Client: The target is a glutaredoxin family protein from Bacillus: MLVVLYSDDNCFYCQKQKEWFDAQNVEFDERDISKEKNLKEVQQLGAIGVPFTVIYKEYETIKISGLNYKKLKKHLGLV

The starting antibody Fv, numbered sequentially along each chain: VH: QVQLVQSGPEVKKPGTSMKISCKASGFTFTKYRVQWVRQARGQRLEWIGWIKIDSGLTNYAQKFQERVTITRDMSTSTAYMELSSLRSEDTAVYYCAALFFKGQIYDYWGQGTLVTVSS VL: DIQMTQSPSSLSASVGDRVTITCRASQSDDNYLNWYQQKPGRAPKLLIYAADKLQSGVPSRFSGSGSGTDFTLTISSLQPEDFATYYCQQDLLFQSTFGQGTKLEIK

Structure prediction before any mutation:
């Protein structure tokens, strides 16, 4: 399972998302949208903003907009 | 003293372009995202787009995508917004705003620039 | 794009009154909502960010609440300087939409 977080270094909600992942002991790959490659990627994924989380599982890919802790817990197997 | 100072009011003819400057002082300009917002008389605020000052990367509202260009000059701490193919419905007050987050939100606004488009 | 609808469009109130203004987003994704105050001839001023966080330097009589699609700005005891137009904003980095505004007037 691979967790990718698209973020911006100048974003309140992105800081909160990273704090939440750390508190849940979730490892993630951070992709900063200040880099043009990452900005294009997140927009091609259909995001309307950041934070934007993509969870790559064996048979599915889950896209989560914002601080949706309910969806994050569900798809990360956290209770 | 922290401030954003915008260029003065403009009167333009339809079909021309306008360009507004937004000069920052009293803070580290390169750390901010600068956005542009306009307000026609008696109407709601309307978001135009932003520029990240350090990278120069921009993002524009779909409505303005074909007509707007946002730029910056880091040596003068100035952001610019250019709108082309002006129409009467572009008559509005245009604002720049600088946004930065580090532990708290820093949100500074320019005084606004009235642009009047008339024949 | 997300549509933001404010209610009421205008409101008359007296100094000392408790005032509530509502904002509804057309989509129920995690909506991070800001509230702005604007006086005539002035730029907007940020009051509330992230739905319920009070901006530095803003009086504690202002508060925000809500989640999902429904958000509220409350002024607990109206002061003379609070007569202004209030806007909600959904700011999602690649999309930003303001409500139509609520004009708060002296009764």
């Amino acid at each position: 399972m691979l967790v990718v977080l698209y973020s911006d270094d100048n974003c309140f909600y992105c800081q909160k998302q990273k704090e939440w992942f750390d508190a849940q002991n979730v490892e993630f790959d951070e992709r900063d949208i200040s880099k043009e490659k990452n900005l294009k990627e997140v927009q091609q994924l259909g995001a309307i903003g950041v934070p934007f989380t993509v969870i790559y599982k064996e048979y599915e890919t889950i896209k989560i907009s914002g601080l949706n802790y309910k969806k994050l817990k569900k798809h990360l197997g956290l209770v | 003293q922290v401030q954003l100072v915008q260029s003065g009011p403009e009167v333009k003819k339809p079909g021309t372009s306008m360009k507004i400057s937004c000069k920052a002082s009293g803070f580290t300009f390169t750390k901010y995202r600068v956005q542009w917002v306009r307000q026609a008389r008696g109407q709601r605020l309307e978001w135009i787009g932003w520029i990240k000052i350090d990278s120069g990367l921009t993002n524009y509202a779909q409505k303005f995508q074909e007509r707007v260009t946002i730029t910056r000059d880091m040596s003068t701490s100035t952001a610019y917004m250019e709108l082309s193919s002006l129409r009467s419905e572009d008559t509005a007050v245009y604002y720049c705003a600088a946004l930065f987050f580090k532990g708290q939100i820093y949100d500074y606004w320019g005084q606004g620039t009235l642009v009047t488009v008339s024949s | 794009d997300i549509q933001m609808t404010q209610s009421p469009s205008s409101l008359s109130a007296s100094v000392g009154d408790r005032v509530t203004i509502t904002c509804r987003a057309s989509q129920s994704d995690d909506n991070y909502l800001n509230w702005y105050q604007q006086k005539p001839g002035r730029a907007p001023k940020l009051l509330i960010y992230a739905a319920d966080k009070l901006q530095s330097g803003v009086p504690s009589r202002f508060s925000g609440s809500g989640s999902g699609t429904d958000f509220t700005l409350t002024i607990s005891s109206l002061q003379p300087e609070d007569f202004a137009t209030y806007y909600c904003q959904q700011d999602l980095l690649f999309q930003s939409t303001f409500g139509q505004g609520t004009k708060l007037e002296i009764k």

Consultant: All structures and binding effects here are computed and would need experimental confirmation.

Client: Is the light N34S+F94E design a weaker or stronger partner for the target?

Consultant: Far weaker, the predictions suggest. Light Asn34 has no stable contact, but light Phe94 rests against target Leu39, Val42 and Ile48, a greasy patch that probably suits glutamate poorly. No reliable binding arrangement emerges.

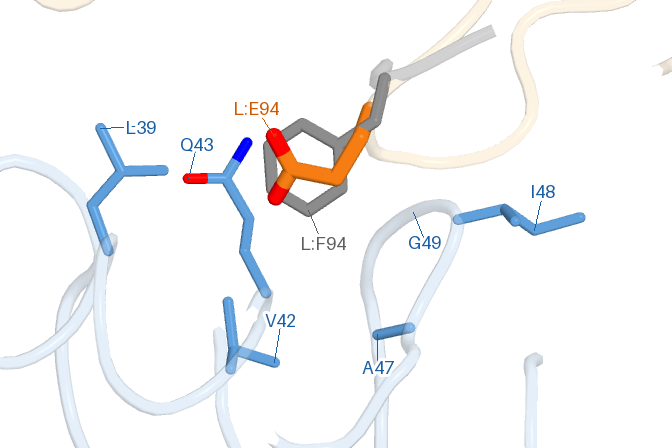
Light F94E overlaid on the earlier pose near target Leu39, Val42 and Ile48, with the old side chain gray, the new orange and target residues blue. Dashes in these pictures mark polar contacts in a single prediction; the text counts only contacts that most of the models share.

Client: How does heavy Y32Q+F100L with light A50I fare against the template, our best design so far?

Consultant: It is predicted to fare far worse. Heavy Gln32 grazes target Asn10 as tyrosine does, but heavy Leu100 loses phenylalanine's packing there. Light Ile50 still meets target Phe12 and Tyr13, but lacks alanine's backbone hydrogen bond to the latter. Either loss could matter.

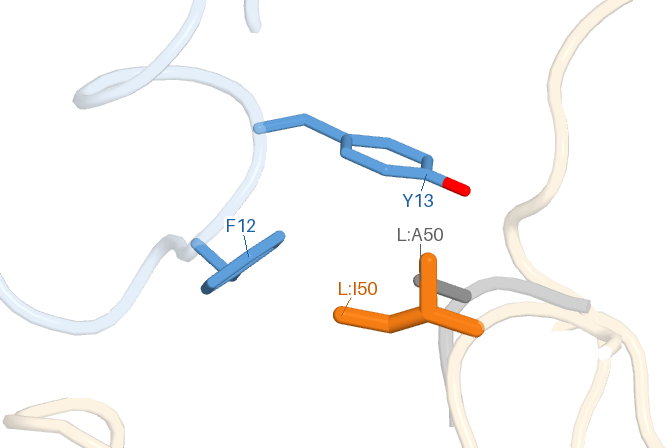
Light A50I beside target Phe12 and Tyr13.

Client: Give me a call on light Y49L+F94Q: keep, cut, or indifferent?

Consultant: Cut; modelled binding worsens sharply. The substitutions remove one ring from target Phe12 and another from the Leu39 patch. Lost hydrophobic contact is a plausible cause, though the new complex is too uncertain to interpret.

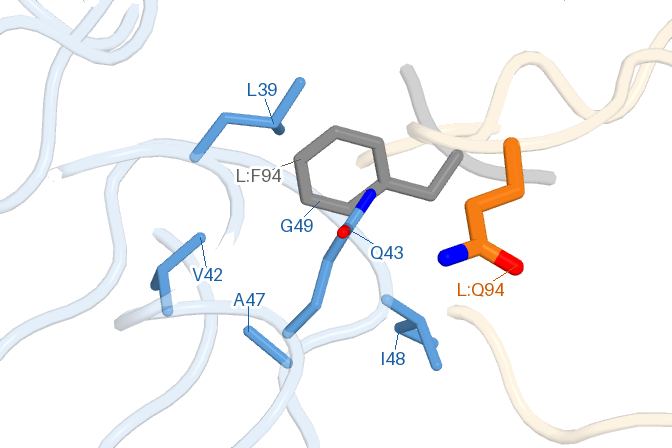
Light F94Q near target Leu39, Val42 and Ile48.

Client: Is heavy K52N with light N34D+K53L harmful or helpful?

Consultant: Neither, by prediction, so the template stays. Heavy Lys52's salt bridges to target Asp8 and Asp9 disappear, but heavy Arg33 picks up Asp8. Light Leu53 settles against target Phe12, which lysine only skims, and light Asp34 brushes target Tyr13. Gains may offset losses.

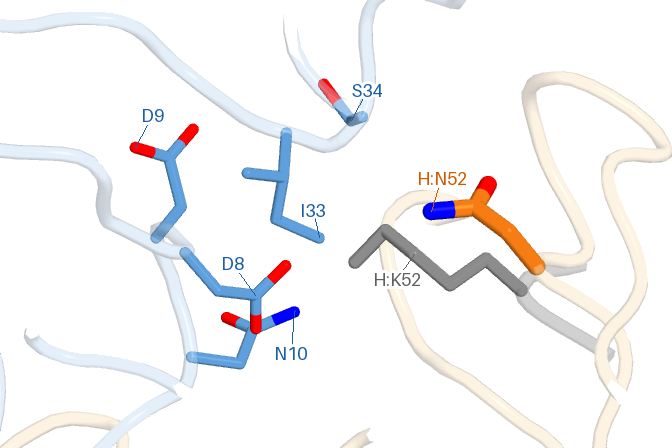
Heavy K52N near target Asp8, Asp9 and Ser34.

Client: Explain briefly how heavy K52E with light N31Y changes binding.

Consultant: It boosts predicted binding and becomes the template. Unlike the idle asparagine, light Tyr31 lies along two target loops, hydrogen bonding to the backbone of Gly49, Pro51 and Gly66. Heavy Glu52 trades salt bridges for a like charge near target Asp8, perhaps compensated as heavy Arg33 and Lys31 pair with target Asp8 and Asp32, respectively.

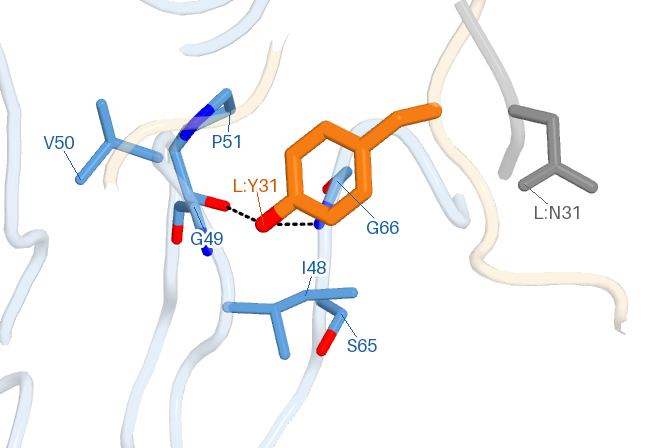
Light N31Y beside target Gly49, Pro51 and Gly66.

Client: Describe the change in predicted affinity from heavy F101K with light L93I.

Consultant: Predicted affinity falls steeply. Heavy Phe101 covers target Cys11, Phe12 and Gln15 and bonds to Asn10's backbone; lysine, lacking that flat face, merely brushes Asn10. Light Ile93 meets target Val50 but loses leucine's backbone bond to Ile48, so blame may be shared.

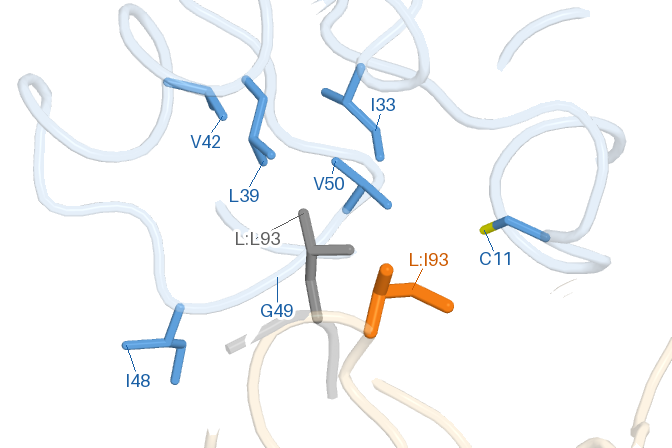
Light L93I among target Ile33, Ile48 and Val50.

Client: Does heavy L57G with light L93F make a weaker or stronger partner?

Consultant: Much weaker, as modelled. Glycine has no side chain to replace heavy Leu57 against target Glu36 and Leu39. Light Phe93 reaches target Asp8, Ile33 and Val50 but lacks the backbone bond to Ile48, possibly because its bulk shifts the loop.

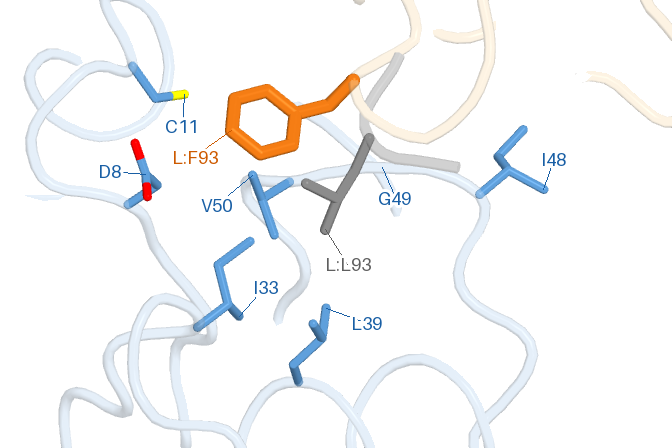
Light L93F among target Asp8, Ile33 and Val50.

Client: How does heavy L57K+F100D+F101V fare compared with the template?

Consultant: Far worse in prediction, with no dependable placement on the target. Heavy Leu57 leans on target Glu36 and Leu39, and the two phenylalanines cover the Asn10 region. Two charges and a small valine probably cannot replace that packing.

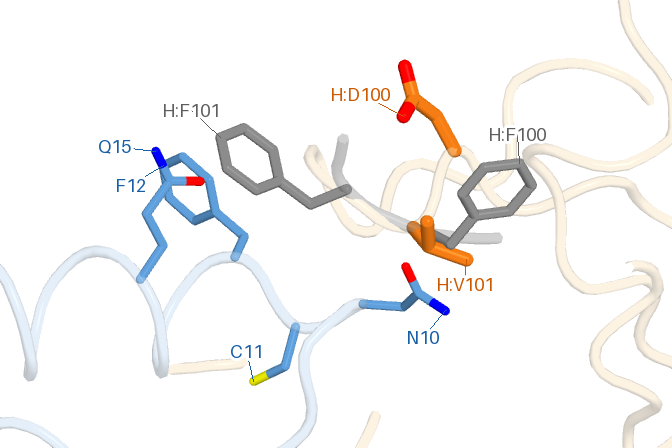
Heavy F100D+F101V near target Asn10, Cys11, Phe12 and Gln15.

Client: Your call on light D30Y+Y31S+F94L: keep, cut, or indifferent?

Consultant: Indifferent; computed binding is about flat, and the template stays. Light Ser31 lets go, but light Tyr30, replacing a loosely engaged aspartate, takes over packing around target Gly49 and Gly66. One tyrosine seemingly stands in for another. Light Leu94 keeps hydrophobic contact with target Ile48.

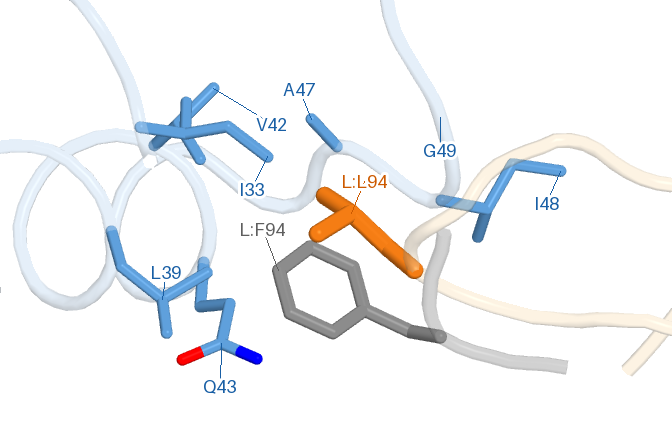
Light F94L beside target Ala47, Ile48 and Gly49.

Client: Is heavy N59T+F101L harmful or helpful?

Consultant: Very harmful, the predictions indicate, and no trustworthy complex forms. Heavy Asn59 only skims target Gln43, so removing heavy Phe101's ring from target Cys11, Phe12 and Gln15 is the likelier cause.

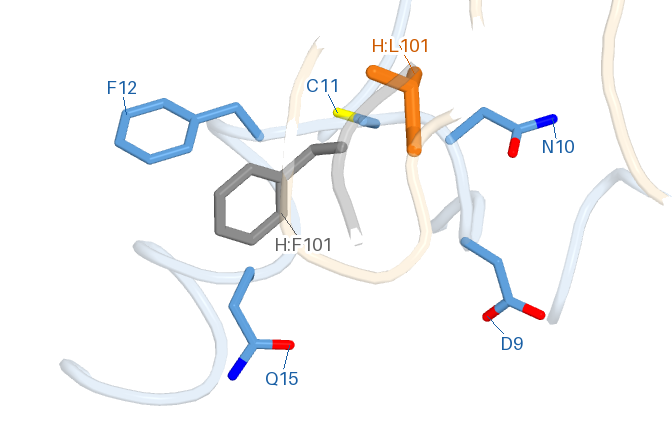
Heavy F101L near target Cys11, Phe12 and Gln15.

Client: Explain how heavy E52K with light L93I+F94L changes binding.

Consultant: It boosts modelled binding, and all three substitutions enter the template. Restored heavy Lys52 replaces likely repulsion near target Asp8 with a salt bridge to Asp9. Light Ile93 meets target Val50, and light Leu94 covers target Val42 and Ile48. Both lose backbone bonds to Ile48, but light Leu92 gains one to target Val50, and heavy Asn59 bonds to target Gln43. The light loop appears to reseat.

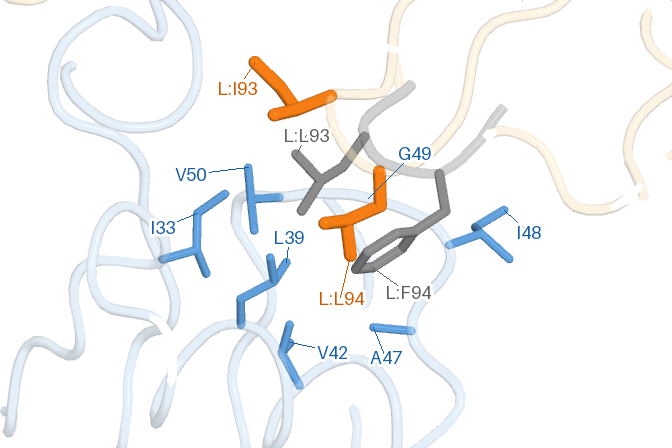
Light L93I+F94L among target Val42, Ile48 and Val50.

Client: Describe the change in predicted affinity from heavy L57Y+F101H.

Consultant: Predicted affinity drops sharply. Heavy Tyr57 keeps target Glu36 but loses Ser34 and Leu39. Heavy His101, more polar than phenylalanine, gives up target Phe12, Gln15 and the Asn10 backbone bond, suggesting that a ring alone is insufficient.

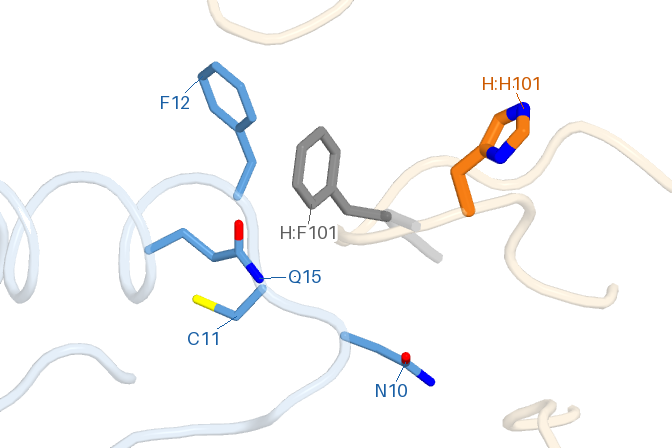
Heavy F101H near target Asn10, Phe12 and Gln15.

Client: Is heavy N59Y+F101L with light Y31E a weaker or stronger partner?

Consultant: Weaker, by prediction. Heavy Tyr59 swaps a hydrogen bond to target Gln43 for packing there and against Leu39. That probably cannot repay heavy Leu101 leaving the target's Phe12 region and light Glu31 leaving its Gly49 and Gly66 loops.

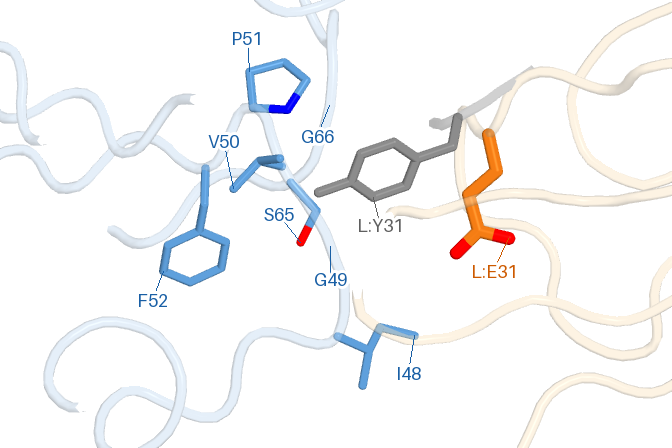
Light Y31E near target Gly49, Pro51 and Gly66.

Client: How does light D29I+D30I fare against the template?

Consultant: Much worse, as computed. Light Ile29 loses only glancing contacts, but light Ile30 exchanges aspartate's hydrogen bonds with target Leu67 and Asn68 for contact with Gly66. Neighboring light Tyr31 also slips off target Gly49 and Val50, so the aspartates may help position this loop.

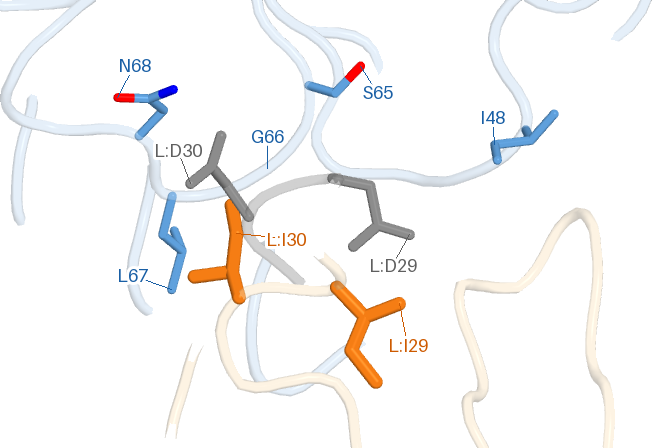
Light D29I+D30I near target Gly66, Leu67 and Asn68.

Client: Give me a call on light Y32Q+L92T: keep, cut, or indifferent?

Consultant: Keep; predicted binding improves. Light Thr92 replaces leucine's packing against target Ile48 with a hydrogen bond to its backbone, retaining the Val50 bond. Light Gln32 loses a backbone hydrogen bond to target Tyr13 but touches both Phe12 and Tyr13. A small hydroxyl plausibly suits exposed backbone, though neither substitution is tested alone.

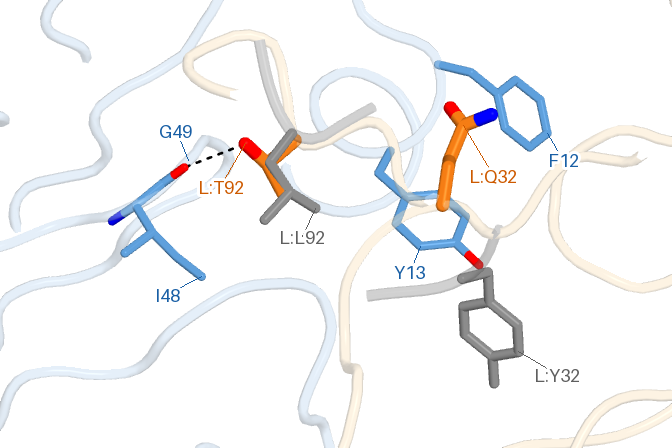
Light Y32Q+L92T beside target Phe12, Tyr13, Ile48 and Gly49.

Client: Which design is best overall?

Consultant: That last one, carrying light N31Y+Y32Q+L92T+L93I+F94L and the original heavy chain. It is predicted to bind far better than the start, with a confidently modelled interface: VH: QVQLVQSGPEVKKPGTSMKISCKASGFTFTKYRVQWVRQARGQRLEWIGWIKIDSGLTNYAQKFQERVTITRDMSTSTAYMELSSLRSEDTAVYYCAALFFKGQIYDYWGQGTLVTVSS VL: DIQMTQSPSSLSASVGDRVTITCRASQSDDYQLNWYQQKPGRAPKLLIYAADKLQSGVPSRFSGSGSGTDFTLTISSLQPEDFATYYCQQDTILQSTFGQGTKLEIK

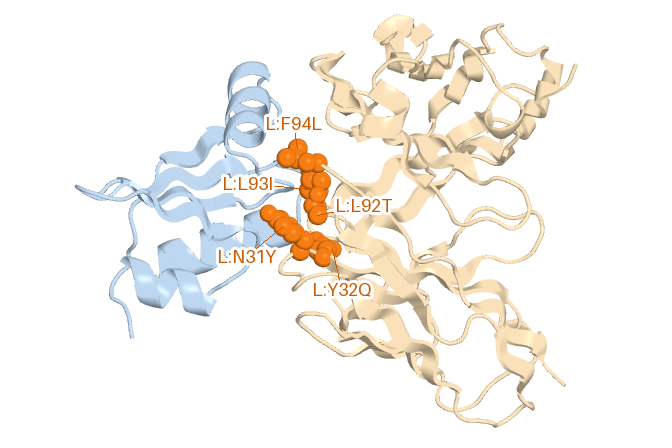
The final complex, with the target pale blue, the binder pale orange and side chains differing from the start as orange spheres.

Client: What does this target want from a binder?

Consultant: The substitutions come in groups, so individual roles are inferred. Around target Asn10 and Phe12, the predictions favor heavy Phe100 and Phe101; every design replacing either does worse. They favor heavy Leu57 against target Leu39, and positive charge near target Asp8 and Asp9 from heavy Arg33 and Lys52, although that lysine is replaceable.

Along the target's Gly49 and Gly66 loops, they favor hydrogen bonds to backbone, supplied by light Asp30, Tyr31 and Thr92, alongside hydrophobic light Ile93 and Leu94. They disfavor polar residues at light 94, paired isoleucines at light 29 and 30, and removing light Tyr31 without a neighboring tyrosine to take over.